# Designing a minibinder for a GIY-YIG nuclease family protein

The target is a GIY-YIG nuclease family protein from Undibacterium.

Target sequence: MDRLRKSQLKFAYKMALPPHGLYVIRNLATGACYVDISTNTTSMLNRHRFELVRGNHRCKAMQQDWKQYGDAGFVMEVLQPLEERAEPDFDYAAALAEMLKQWRENNPALVEKLYNS

Starting binder: GILIEKVNIYLAPEEEEPIYMLNGEEYKSLEELIKELKKIVEEAKKELKKKGLEEKDLLMNVKYIKDGKRYQIQGAGNLDKFIDYLVERIAN

Structure prediction before any mutation:
């Protein structure tokens, strides 16, 4: 009991997702993707889902596919978390921009299918 | 969308002592966790039918560790299809 509780607390701490990162919204039927960086990936994905459900998302191509394939046709995931840094003045914006640039260079086939190219 | 069931899964298969945790319960393997997860989804579908609600309102949020990095993936609507995708993502 005490060991299991301590393991569960350590697990919860280890699983805390860093807020910065690269995320994707993926259309499983077509393979089309929306890929971007965020300083809070969880909040950003929640906002995307909210806008798509309401029918007012700014990315019209993705909104159209959402209406056609439904929520069930999509997954939303954090592709690459950005580890937190101890430096108080670390440039997260620059690190995120580099992360997206490297992803695009490494995934040319997916870039051709992007909703937000 | 109406959230009928929020399911949180914590998977750390790459750890020295692998962790397969579903809603605070530990499992011996991914297979045992997925088996239980499928039961939870089926029970949620039955409860939705009793209330006149649809599977499209079910949301699942999964956190997992692969190669020492922490990931999150979300799916909704067709959770059987999402579970198949989840297993593929964790294995690859």
């Amino acid at each position: 009991m005490d060991r299991l509780r301590k393991s569960q607390l350590k697990f919860a701490y280890k699983m805390a997702l860093p807020p910065h990162g690269l995320y994707v919204i993926r259309n499983l039927a077509t393979g089309a993707c929306y890929v971007d960086i965020s300083t809070n990936t969880t909040s950003m994905l929640n906002r995307h889902r909210f806008e798509l459900v309401r029918g007012n998302h700014r990315c019209k191509a993705m909104q159209q596919d959402w209406k056609q394939y439904g929520d069930a046709g999509f997954v939303m995931e954090v592709l690459q978390p950005l580890e937190e840094r101890a430096e108080p003045d670390f440039d997260y914006a620059a690190a995120l921009a580099e992360m997206l640039k490297q992803w695009r260079e490494n995934n040319p086939a997916l870039v051709e299918k992007l909703y937000n190219s | 969308g109406i959230l009928i069931e929020k399911v949180n899964i914590y998977l750390a298969p790459e750890e020295e002592e692998p962790i397969y945790m579903l809603n605070g319960e530990e499992y011996k393997s991914l297979e045992e966790l997925i088996k239980e997860l499928k039961k939870i989804v089926e029970e949620a579908k039955k409860e939705l039918k009793k209330k006149g609600l649809e599977e499209k309102d079910l949301l699942m949020n999964v956190k997992y560790i692969k190669d020492g990095k922490r990931y999150q993936i979300q799916g909704a609507g067709n959770l059987d299809k999402f579970i198949d995708y989840l297993v593929e993502r964790i294995a690859n």

All structures and binding effects here are computed predictions, and none has been tested experimentally.

1. What does N8T/Y71W do to the starting binder? The design ranks lower. Binder position 8 makes no steady contact either way, and W71 rests on target L79 and P81, as the tyrosine did. The binder's second helix loses its contacts with target L28 and V75, while the larger ring finds no new partner.

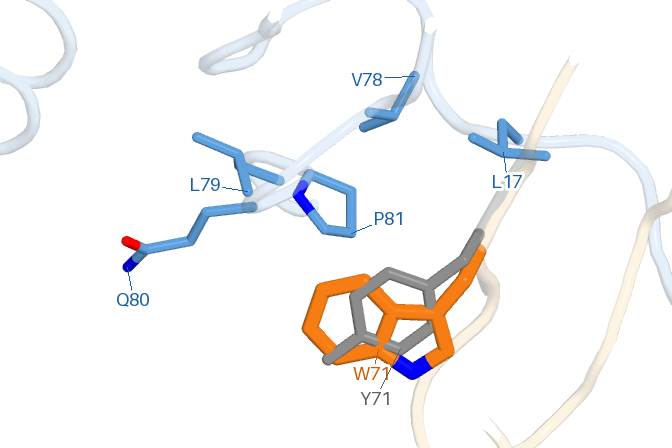
Y71W beside target L79 and P81, with old side chains gray, new ones orange and target residues blue. Each close-up shows one of several predicted models, with close polar atoms joined by dashes; some don't hold up in repeat predictions, and the text doesn't count them.

2. How does G24M/F82Y compare with the parent, still the starting binder? It ranks far lower, with no reliable placement on the target. The parent's G24 makes a backbone hydrogen bond to target Q8, and its F82 lies against target V75. Methionine may strain a loop suited to glycine, or the added hydroxyl may fit poorly beside valine.

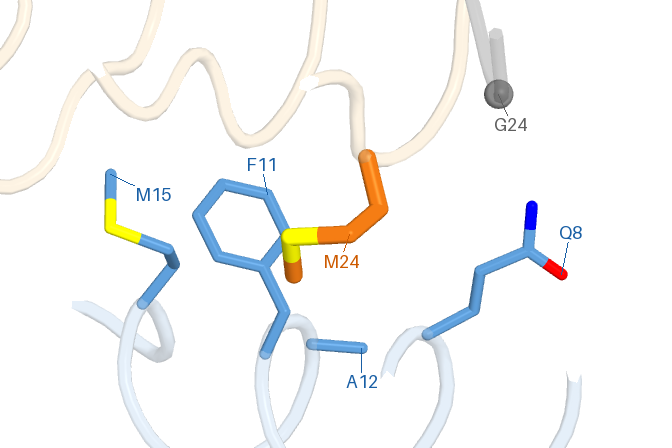
G24M laid onto the parent's pose, near target Q8 and F11.

3. What follows from A12K/K81E? The predicted effect is negative. Binder position 12 gives up a marginal contact with target F11, and binder E15 loses its salt bridge to target K14. The parent's K81 leans on target L28, but E81 does not, perhaps because glutamate has a shorter hydrocarbon stem.

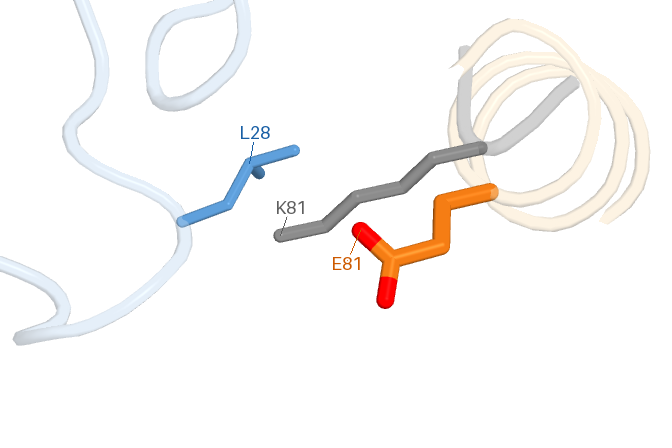
K81E near target L28.

4. How does E26N/A76T/F82W fare? The modelled interaction gets weaker. Binder position 26 loses its faint contacts with target L4 and S7, while T76 only grazes the target, as alanine did. W82 still meets target V75, but neighbouring binder K81 leaves target L28, possibly displaced by the bulkier ring.

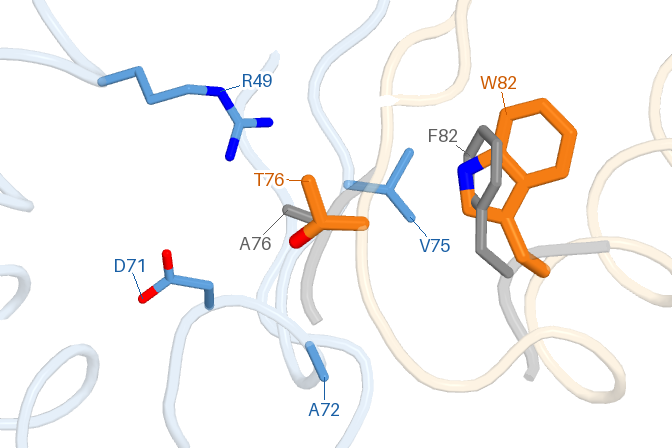
A76T and F82W with target R49, D71, A72 and V75.

5. What about G1L/R70W/F82E? This design ranks far lower and has no dependable pose. The parent's G1 has no steady contact, but its R70 lies along target M15, A16 and P18 and hydrogen-bonds to the A16 backbone. Tryptophan may not reproduce that fit, and E82 would put a charge beside nonpolar target V75.

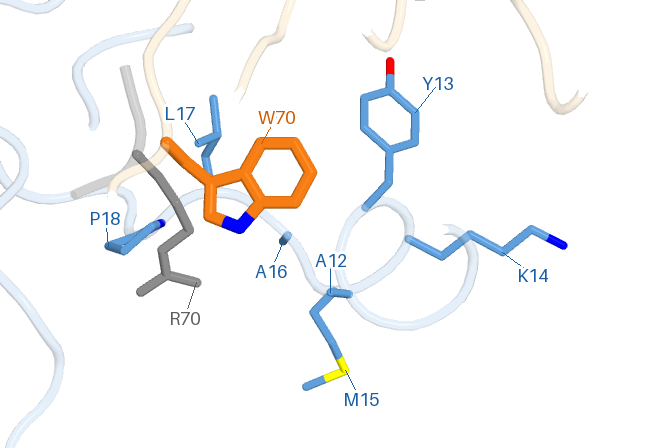
R70W beside target M15, A16 and P18.

6. Where does I19K/I73V/Y85S rank? It falls far below the parent, with its placement uncertain. Binder I19 had met target F11, and I73 target E77. Binder Y85 had hydrogen-bonded to target R26 and E77 while covering target L28 and V75. Serine is too short to span that patch, a plausible cause, though not an isolated one.

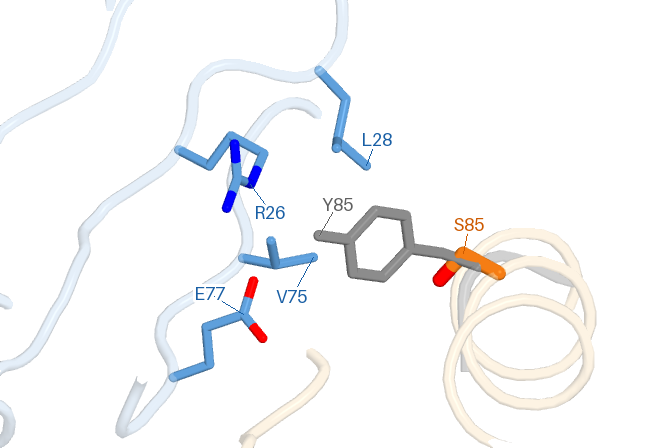
Y85S laid onto the parent's pose, with target R26, L28, V75 and E77.

7. What happens with R70I/G75T? The design is predicted to bind worse. I70 keeps nonpolar contacts around target M15 but loses arginine's hydrogen bond, while T75 gains a backbone hydrogen bond to target R49. The pose shifts: binder E17 pairs with target R5, but binder Y10 leaves target F11 and M15, and the salt bridge to target K14 breaks.

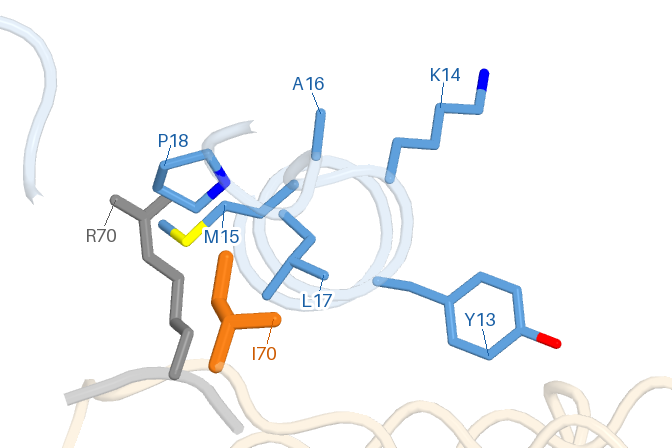
R70I beside target M15, A16 and L17.

8. What is the effect of Y10F/L11K/M21L? The predicted effect is positive, and this design becomes the parent. F10 keeps target F11 but loses M15, K11 has no steady contact, and L21 meets target Q8 as methionine did. Despite some losses, the gain may lie elsewhere: binder L59 reaches target R49, K69 reaches target P81, and R70 forms a backbone hydrogen bond to target E83.

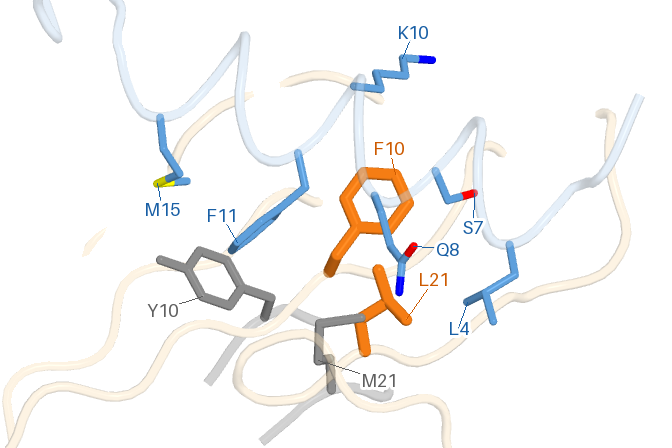
M21L and Y10F with target Q8, F11 and M15.

9. How does P18L/I19V/R70Q compare with this parent? It ranks lower, in a shifted pose. Binder positions 18 and 19 contribute little contact before or after. The parent's R70 hydrogen-bonds to the target L17 backbone and forms a salt bridge with target E83, whereas Q70 only touches target P18. Losing arginine's reach and charge is a likely cost.

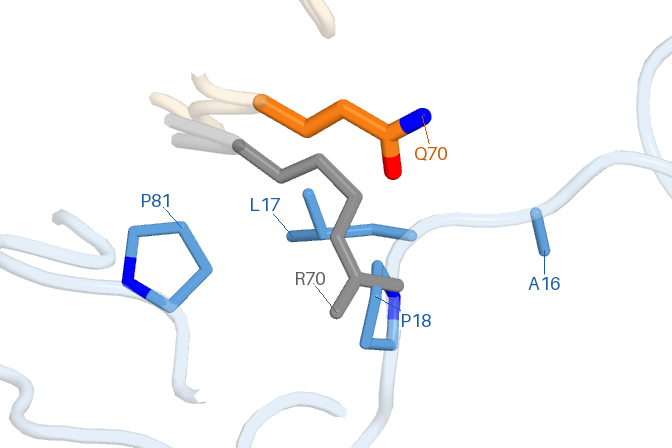
R70Q near target L17 and P18, with the old binder laid onto the new pose.

10. What comes of I2K/G68H/I73K? The design ranks far lower, and no trustworthy pose emerges. The parent's I2 has no steady contact, but its G68 makes a backbone hydrogen bond to target K14, and its I73 sits against target V75 and E77. Histidine may distort the loop, and lysine may crowd the strand despite the nearby acid.

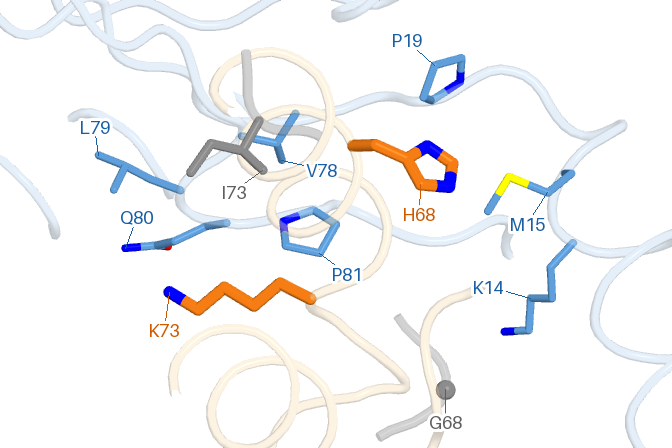
I73K and G68H laid onto the parent's pose, with target K14, M15 and V78 among the residues drawn.

11. How does I19F/L59K/Q72I do? The modelled interaction gets weaker, although F19 finds target M1 and L9. K59 replaces leucine's contact with target R49 by a nearby like charge, and binder Q74 loses its hydrogen bond to that arginine. I72 keeps the backbone pairing with target V78 but cannot make glutamine's hydrogen bond to target T42.

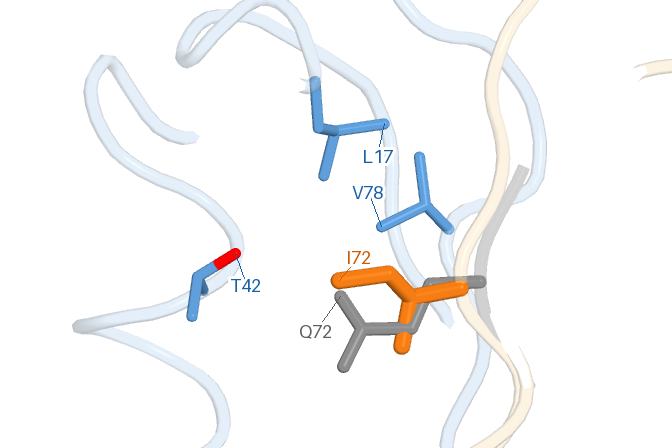
Q72I with target L17, T42 and V78.

12. What does L21Q/N23D bring? The design ranks higher and is the new parent. Binder position 21 lets go of target Q8, and neither new side chain has a steady contact, so the benefit seems indirect. In the shifted pose, binder L3 meets target L9, E26 meets target R5, and F82 returns to target V75.

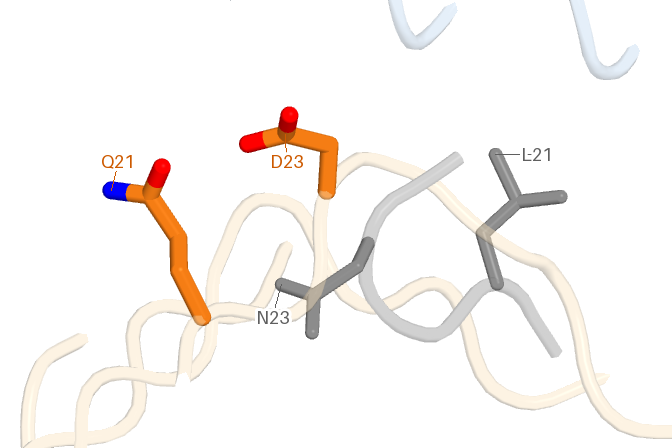
L21Q and N23D, with the old binder laid onto the new pose and no target residue close enough to draw.

13. What results from K11L/I73M? The design is predicted to bind much worse. Binder position 11 stays out of steady contact, while M73 keeps target E77 but loses V75. The pose shifts, adding contacts with target L17 and L79 and dropping those of binder L3, E26 and K69. The longer methionine may fit poorly, but these contacts do not clearly explain so large a drop.

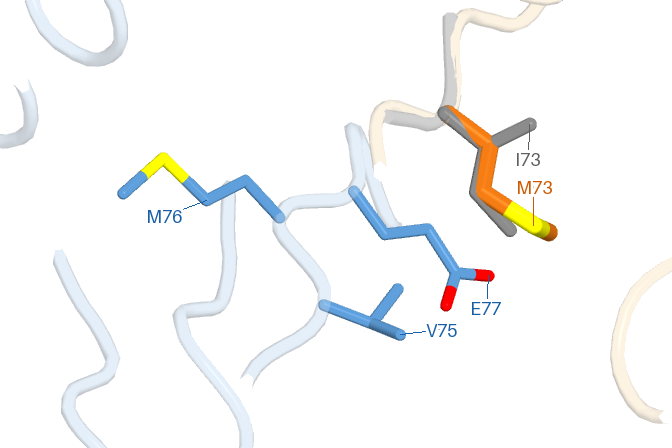
I73M beside target V75, M76 and E77.

14. And E15V/E26Y? The ranking is about unchanged, and the parent stays. V15 gains a contact with target N46, while Y26 gives up glutamate's salt bridge to target R5 and binder K69 leaves target E83. The gain and losses may offset one another.

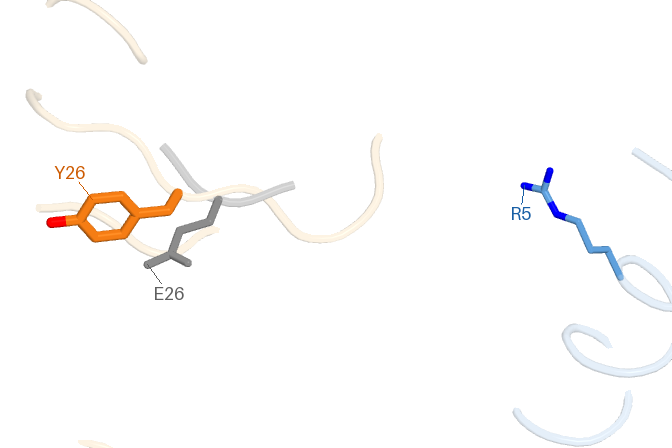
E26Y near target R5.

15. How does Y27F/Q72E/I73A turn out? The modelled interaction gets stronger, and all three mutations carry forward. Binder position 27 has no steady contact either way. E72 preserves glutamine's hydrogen bonds to target T42 and V78, and A73 touches target E77 but no longer V75. The smaller side chain may let the binder resettle: as the pose shifts, its P13 gains target R49 and its Y85 rests on target E77, although R70 loses its bond to target L17.

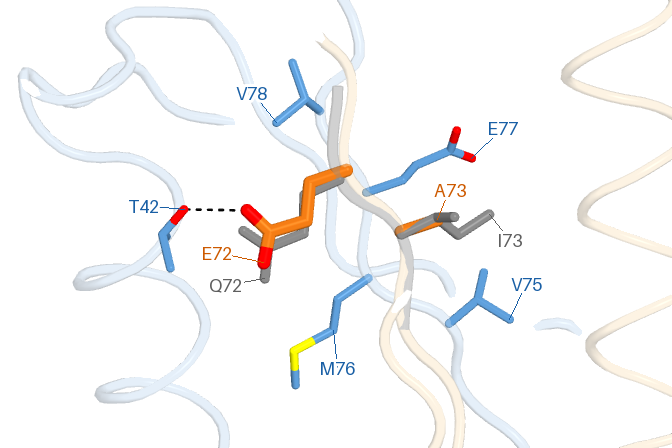
Q72E and I73A with target T42, V75, E77 and V78.

16. What does P13H/K69F/E72L do to that parent? The predicted effect is strongly negative, with no reliable pose. Binder P13 had nestled against target R49 and V53, and K69 had stretched along target P81 and E83. Larger rings may suit neither site, and L72 has no side-chain group to hydrogen-bond with target T42.

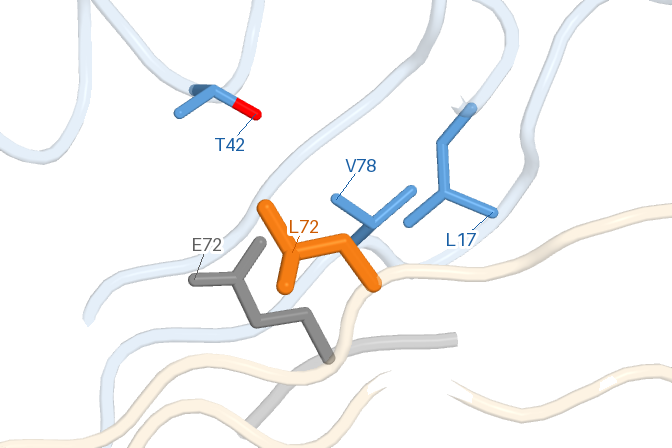
E72L with target L17, T42 and V78.

17. What is the outcome of E72Q/Q74L? The design ranks far lower, and its placement is uncertain. Glutamine at binder position 72 served in earlier parents, so suspicion falls on Q74L. Binder Q74 pairs with the target M76 backbone and hydrogen-bonds to target R49, and leucine lacks its polar amide.

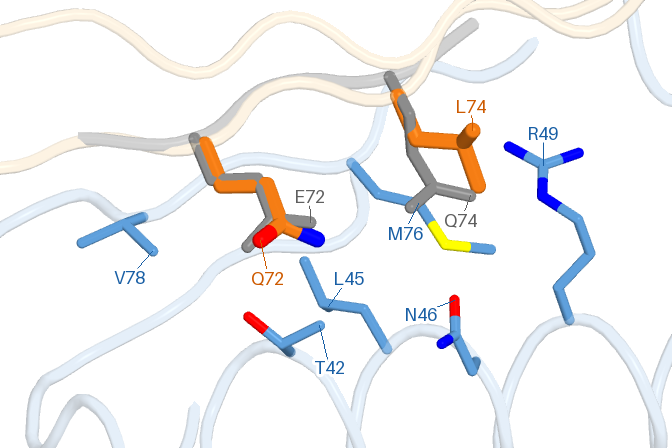
Q74L and E72Q laid onto the parent's pose, with target T42, R49, M76 and V78.

Design 15 is the best overall, ranking far above the start with a confidently predicted interface. It carries Y10F/L11K/M21Q/N23D/Y27F/Q72E/I73A.

Final binder: GILIEKVNIFKAPEEEEPIYQLDGEEFKSLEELIKELKKIVEEAKKELKKKGLEEKDLLMNVKYIKDGKRYEAQGAGNLDKFIDYLVERIAN

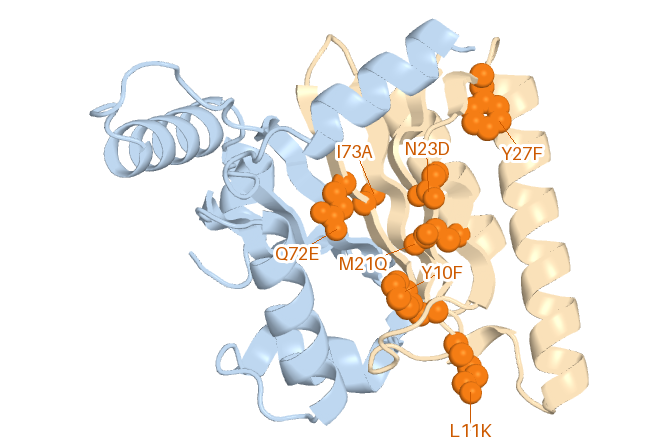
The final complex, with the target pale blue, the binder pale orange and side chains that differ from the start as orange spheres.

The predictions favor a binder strand that pairs with target M76 and V78 through the backbone at binder positions 74 and 72. Those positions suit polar side chains: glutamate or glutamine at 72 for target T42, and glutamine at 74 for target R49. Between them, the best design has a small alanine. Binder K69 and Y71 extend the interface to target P81, while P13 and L59 give target R49 nonpolar neighbours. On the binder's second helix, K81, F82 and Y85 cover target L28 and V75, Y85 hydrogen-bonds to target R26 and E77, and R89 forms a salt bridge with E77.

Because mutations always came in groups, the cautions are inferences. The predictions favor keeping the binder's loop glycines at 24 and 68, along with R70, F82 and Y85. They argue against nonpolar side chains at binder positions 72 and 74, long ones at 73, and a positive charge at 59 beside target R49.